# Shaping a minibinder for a cyanobacterial WD40 protein

The surface our binder covered was a patch of hydrophobic and aromatic side chains on the target's strands, bordered by loops rich in aspartate. That target was the anaphase-promoting complex subunit 4 WD40 domain-containing protein of an unclassified member of the Cyanobacteriota.

Target sequence: MHGLAISLDDRLVASASHDDTLRWWDLATGQELGCWRHPDGQWLRGVTIDPNGEILAITSYSPQVEVWAVQANQCRHQLVGHSRDIWQVFISPDRQYLATASQDDEIRLWQLDRGSCQQILRPDRPYEGVNIRGATGLSGPETTMLRSLGAMVSY

Starting binder, 68 residues: HKYTKEEIEEIKEGMYERQRKFTKRAADLLMEKVKKGDSEEEAFIRFVIEVVRFNKRMQKIIDEIEKQ

Co-folded model of the target and the binder:
Amino acid sequence: MHGLAISLDDRLVASASHDDTLRWWDLATGQELGCWRHPDGQWLRGVTIDPNGEILAITSYSPQVEVWAVQANQCRHQLVGHSRDIWQVFISPDRQYLATASQDDEIRLWQLDRGSCQQILRPDRPYEGVNIRGATGLSGPETTMLRSLGAMVSY
Amino acid sequence: HKYTKEEIEEIKEGMYERQRKFTKRAADLLMEKVKKGDSEEEAFIRFVIEVVRFNKRMQKIIDEIEKQ
């Protein structure tokens, strides 16, 4: 099992399998809704799927993002702008936007229909006060280590 | 104090679970704002910023743990 992602609206869950396919399911019913494989067989670092299962955003070991139309099996856009690896990709619930977060400390907001960068965002500083007060599931060693790194324990 | 390999893996799994929980809570808030008719662009941007900030902090901690 190579990865699991849930769409932002909790409607879909997607998984990469041992046969190099991306499959996705309706989260409420468990029904398989689709299956996709990159035509070139490239190693994928990450995959994000829109709530309708129509658009894939694919990352590899380069600072570019491929946007694919699943039904057409067609790469619609190559999103170029980041200077370092991309480690998070989000597709907005209305499918108008795609956001990419890179090790270059930029978040880029792209219009999905045009493939154009609309906005560059820079998070201020790394969040210094991680709120873990009242968190369940943390072990004693986890809590001690987080506190030693400056995290606040909170609910 | 040095952590055992088993303790490190338990801590990492706990932090991945925190990332998932935070992301879900943030996504629920995003969807609430969208349903209210708030600007989806603004709500999405705030969602992305907050989730990226949180995940970067957790990953930084994971990276420090793995250096031991």

Every structure and binding effect here was computed, not measured.

The binder's second helix laid Phe44, Phe47 and Val48 around target Phe90, while its first helix reached target Leu8, Asp10 and Pro93. A script made swaps in the binder, always working from the best design so far, the current lead.

## Mutant 1

We began with Ile11 to Arg, Ile45 to Thr and Phe47 to Trp, and the result was a far looser predicted binder. Ile45 had rested on target Leu109, and Phe47 on target Leu8 and Phe90. No reliable pose emerged, so lost hydrophobic contact and crowding were only guesses.

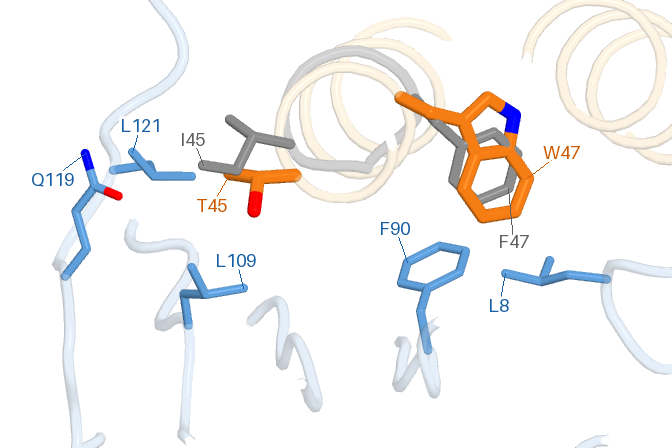
Phe47 to Trp and Ile45 to Thr on the earlier pose, near target Leu8, Phe90 and Leu109, with old side chains gray, new ones orange and target residues blue. Here and below, any dashes link polar atoms that lie close in one sampled model; the description keeps to bonds found in a majority of the models.

## Mutant 2

Once Met15 to Phe, Leu30 to Ile and Arg53 to Glu were made, the predicted grip loosened. Arg53 had formed a salt bridge with target Asp124, which glutamate might repel, but the mutant could not be placed with confidence.

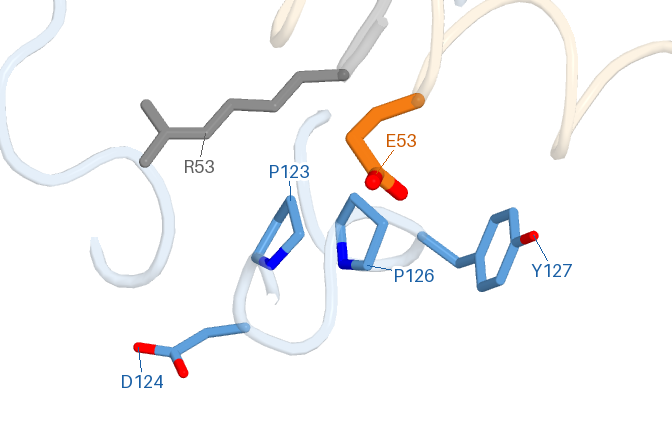
Arg53 to Glu, with target Pro123, Asp124 and Tyr127.

## Mutant 3

Bearing Ile11 to Arg, Val48 to Leu and Arg57 to Gln, the binder was predicted to bind much less strongly. Val48 had nestled among target Phe90, Ala99 and Ile107, where leucine may not fit. The pose was uncertain, though, and Arg11, shared with mutant 1, was also a suspect.

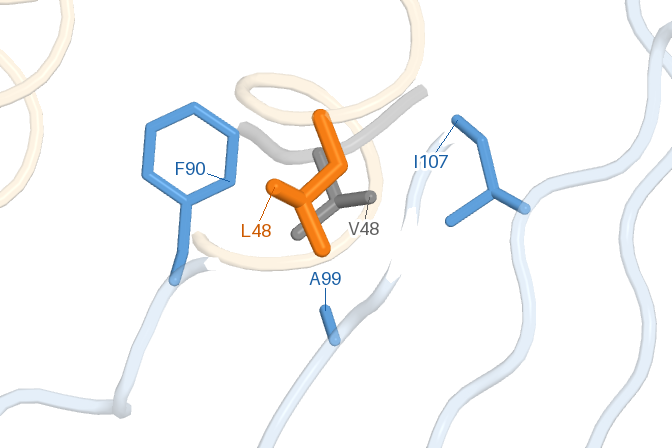
Val48 to Leu, with target Phe90, Ala99 and Ile107.

## Mutant 4

Between the current lead and the mutant with Lys36 to Gln and Phe47 to Tyr, neither was clearly the better predicted binder. The pose shifted, but tyrosine met target Leu8 and Phe90 as phenylalanine had, and position 36 still made no lasting contact. We stayed with the starting design.

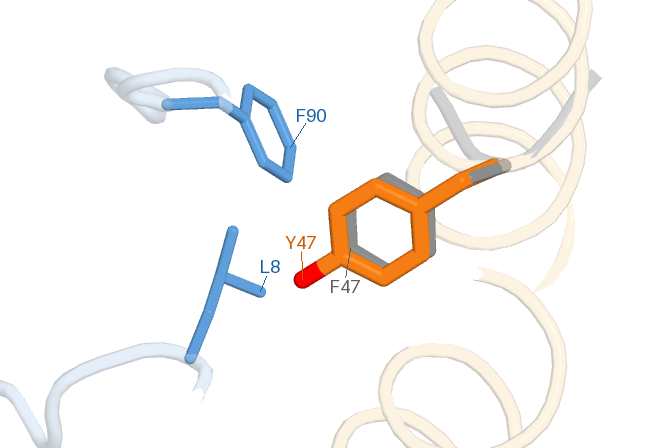
Phe47 to Tyr, the old binder overlaid on the new pose, with target Leu8 and Phe90.

## Mutant 5

Next came Thr23 to Glu, Ala27 to Tyr and Arg57 to Glu, giving a tighter predicted binder. In a shifted pose, Glu23 gained a hydrogen bond to target Gln88, Tyr27 kept alanine's contact with target Leu8, and Glu57 lay against target Pro126. Binder Asp28 also left the like charge of target Asp10. No swap could take sole credit, and all three were carried forward.

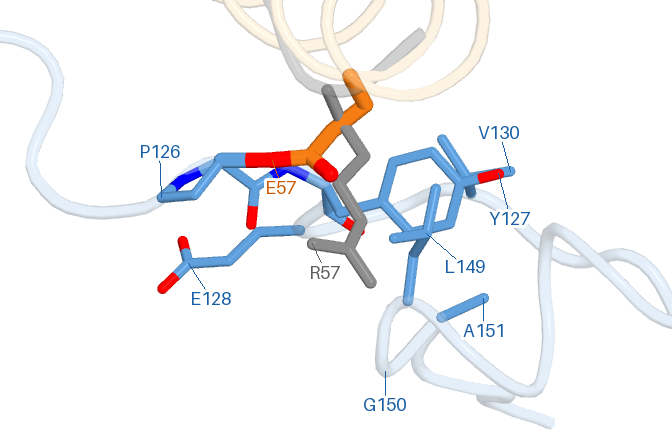
Arg57 to Glu, with target Pro126, Tyr127 and Val130.

## Mutant 6

With Glu23 to Lys, Phe44 to Tyr and Arg53 to Tyr in place, the modelled grip was far looser than the current lead's. Glu23 had bonded to target Gln88, and Phe44 had been surrounded by target Phe90, Ile91, Ser92, Tyr97, Ala99 and Leu109. No dependable pose showed what became of them.

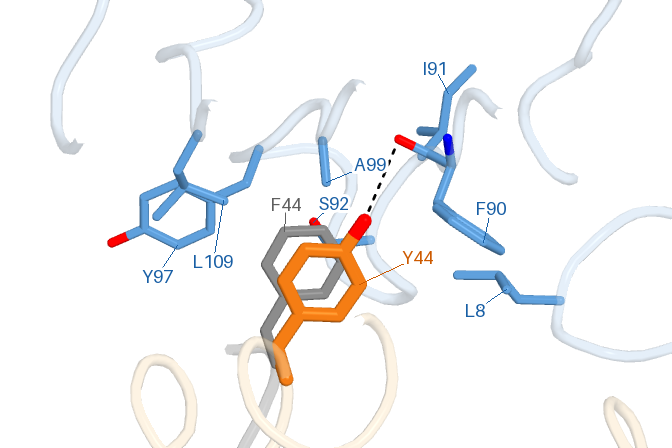
Phe44 to Tyr, with target Phe90, Tyr97, Ala99 and Leu109.

## Mutant 7

Carrying Arg18 to Ala and Phe44 to Tyr, the binder was expected to bind much more weakly. Arg18 had touched target Leu138, and again the pose was unresolved. Two such results with Tyr44 suggested that its pocket could not accommodate a hydroxyl, although that swap was never tested alone.

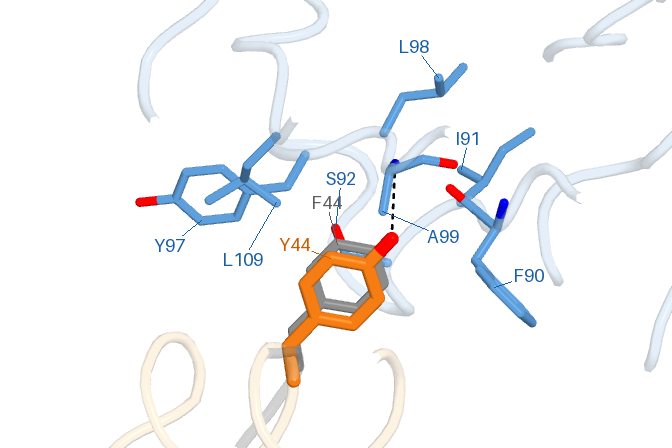
Phe44 to Tyr, with target Phe90, Ile91, Ser92 and Tyr97.

## Mutant 8

Against the mutant with Tyr27 to Lys, Leu30 to Lys and Lys60 to Asp, the current lead was by far the better predicted binder. Tyr27 and Leu30 had covered target Leu8 and Pro93. Charges plausibly suited those nonpolar spots poorly, but there was no trustworthy pose to check.

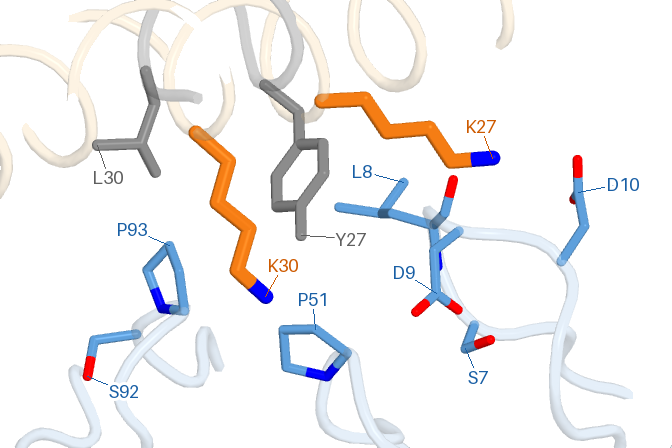
Leu30 to Lys and Tyr27 to Lys on the earlier pose, with target Leu8, Asp10 and Pro93.

## Mutant 9

We then evaluated Glu40 to Lys, Ile45 to Trp and Val48 to Ile, and got a much looser predicted binder. Glu40 had hydrogen-bonded to the backbone of target Asp94. Ile45 and Val48 had sat on the hydrophobic strands, where extra bulk might have pushed the helix away. The mutant's placement remained uncertain.

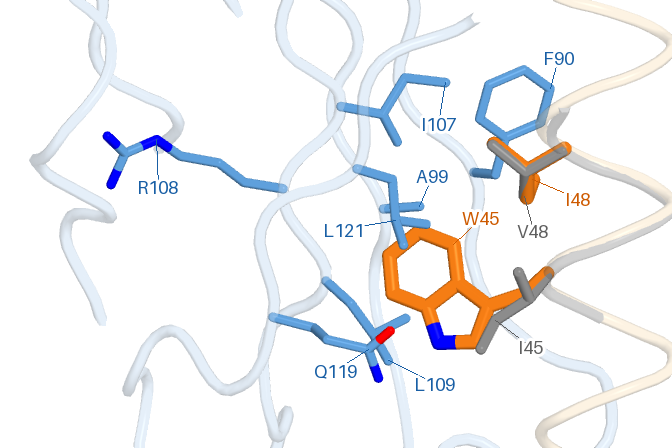
Ile45 to Trp and Val48 to Ile on the earlier pose, with target Phe90, Ile107, Leu109 and Leu121.

## Mutant 10

After Glu23 to Asn and Tyr27 to Lys, the computed grip slackened greatly. Asn23 lost the hydrogen bond to target Gln88. Lys27 still touched target Leu8 and added a salt bridge with target Asp10, so the contacts did not readily explain so large a drop.

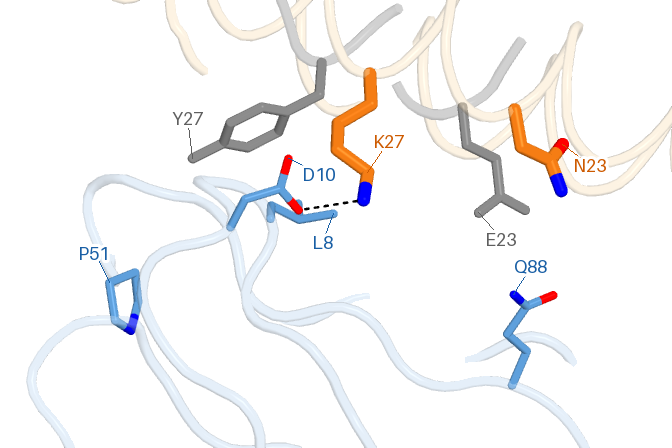
Tyr27 to Lys and Glu23 to Asn, with target Leu8, Asp10 and Gln88.

## Mutant 11

Bearing Gly14 to Leu and Glu40 to Met, the binder was predicted to bind more strongly. Glu40 had bought its backbone hydrogen bond at the price of sitting near target Asp94's negative charge. Neutral Met40 spread across target Ser92, Pro93, Asp94 and Tyr97. Leu14 made no persistent contact, though replacing glycine may have steadied the first helix. This became the current lead.

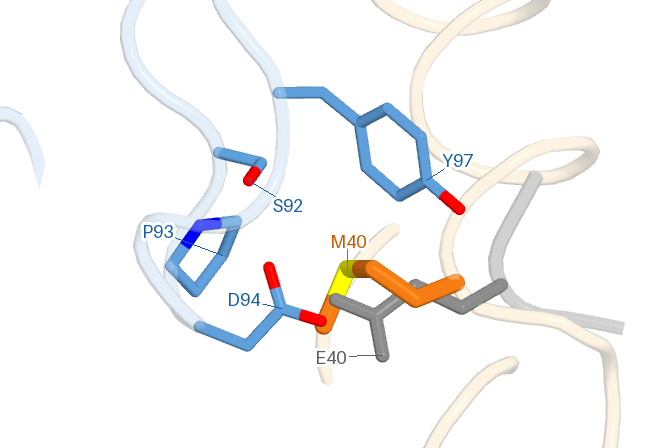
Glu40 to Met, the old binder overlaid on the new pose, with target Ser92, Pro93, Asp94 and Tyr97.

## Mutant 12

Of the current lead and the mutant with Phe22 to Ile, Tyr27 to Thr and Phe47 to Glu, predictions strongly favored the lead. The pose moved, Thr27 lost tyrosine's contacts with target Leu8, Asp9 and Pro93, and Glu47 left target Phe90. Position 22 had no stable contact either way. Removing those rings probably uncovered nonpolar surface.

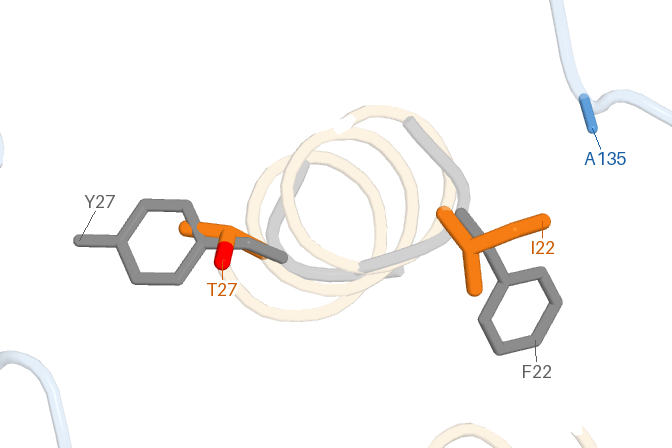
Tyr27 to Thr and Phe22 to Ile, the old binder overlaid on the new pose, with target Ala135.

## Mutant 13

Here the swaps were Met15 to Leu, Arg18 to Glu and Phe47 to Tyr, yielding a tighter predicted binder. Met15 had made no steady contact, and Arg18 had only grazed target Leu149. Now Leu15 met Leu149 and Glu18 met Met145 on a target helix, which binder Lys21 and Phe22 also engaged. Tyr47 stayed on target Phe90. Since that swap had changed little in mutant 4, the helix contacts were the likelier explanation. All three swaps were kept.

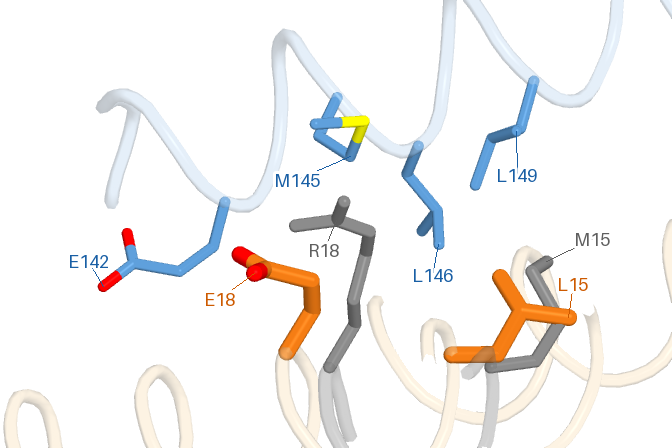
Arg18 to Glu and Met15 to Leu, with target Glu142, Met145, Leu146 and Leu149.

## Mutant 14

Once Glu57 to Arg and Met58 to Glu were introduced, the predicted hold weakened. Both original residues had leaned on target Leu146. In the shifted pose, Arg57 approached the like charge of target Arg125, Glu58 lost contact, and binder Glu18 and Lys21 slipped off the target helix.

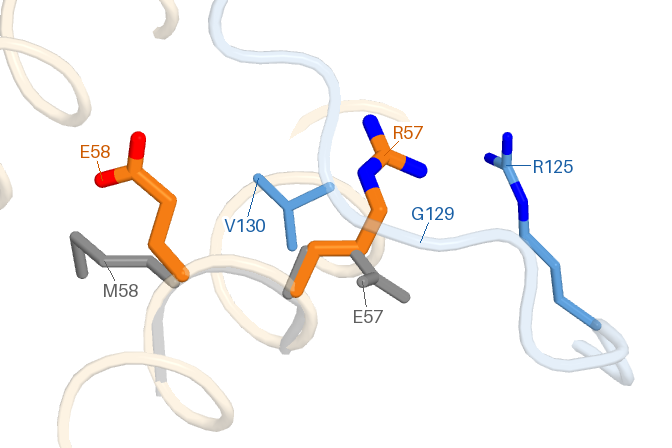
Glu57 to Arg and Met58 to Glu, the old binder overlaid on the new pose, with target Arg125 and Val130.

## Mutant 15

Carrying Glu18 to Phe, Tyr27 to Gln and Gln59 to Lys, the binder was computed to bind less strongly. Phe18 reached beyond target Met145 to Leu138, Glu142 and Leu146, but the pose shifted and binder Phe22 lost its hold nearby. Gln27 retained only target Leu8, and position 59 stayed out of contact. One ring's gains apparently did not cover the losses.

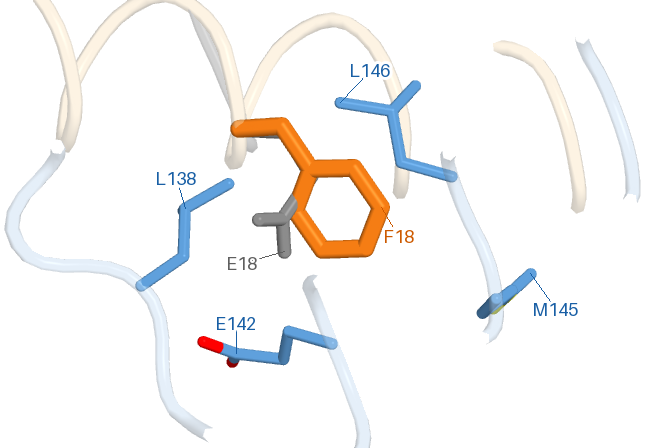
Glu18 to Phe, with target Leu138, Glu142, Met145 and Leu146.

## Mutant 16

Compared with the mutant bearing Met40 to Arg, Val52 to Trp and Ile61 to Met, the current lead was much the better predicted binder. Arg40 traded broad packing for a salt bridge with target Asp94. As the pose moved, Trp52 exchanged target Phe90 for Ala101. Ile61 had fitted against target Leu146, Leu149, Gly150 and Val153, whereas Met61 merely brushed Leu146.

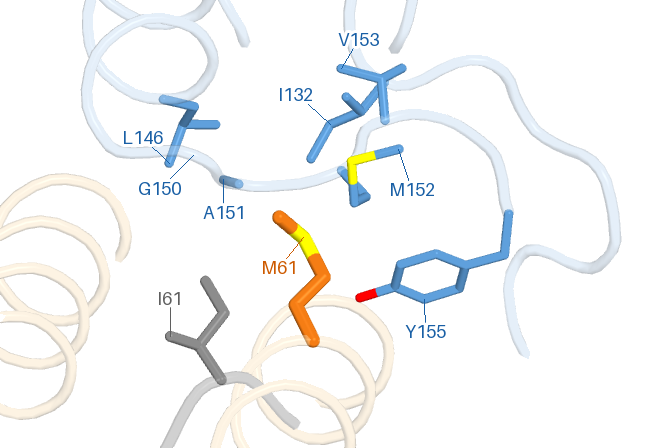
Ile61 to Met, with target Leu146, Gly150 and Val153.

## What the predictions favor

Mutant 13 finished best, combining its swaps with those of mutants 5 and 11. It had a confidently modelled interface and far stronger predicted binding than the start.

Final binder: HKYTKEEIEEIKELLYEEQRKFEKRAYDLLMEKVKKGDSMEEAFIRYVIEVVRFNKEMQKIIDEIEKQ

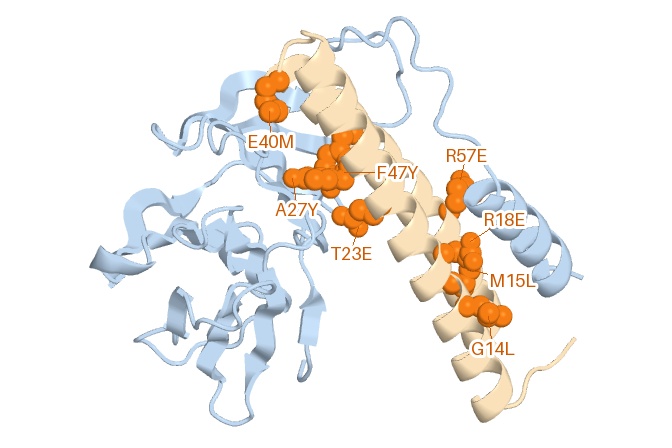
The final complex, with the target pale blue, the binder pale orange and the changed side chains as orange spheres.

Because swaps came in groups, the preferences at single positions remain inferences. On the target's strands, around Phe90, the predictions favor phenylalanine at binder position 44, phenylalanine or tyrosine at 47, and compact hydrophobic side chains at 45, 48 and 52. Along the target's Leu8 and Pro93 loops, they favor Tyr27, Leu30 and an uncharged Met40. Against the target helix, they favor Leu15, Phe22, Phe54, Met58 and Ile61. At the rim, binder Lys24 and Lys56 paired with target aspartates.

The predictions argue against added bulk at 45, 48 and 52, a hydroxyl at 44, and giving up nonpolar packing for charge, even when a new salt bridge comes with it.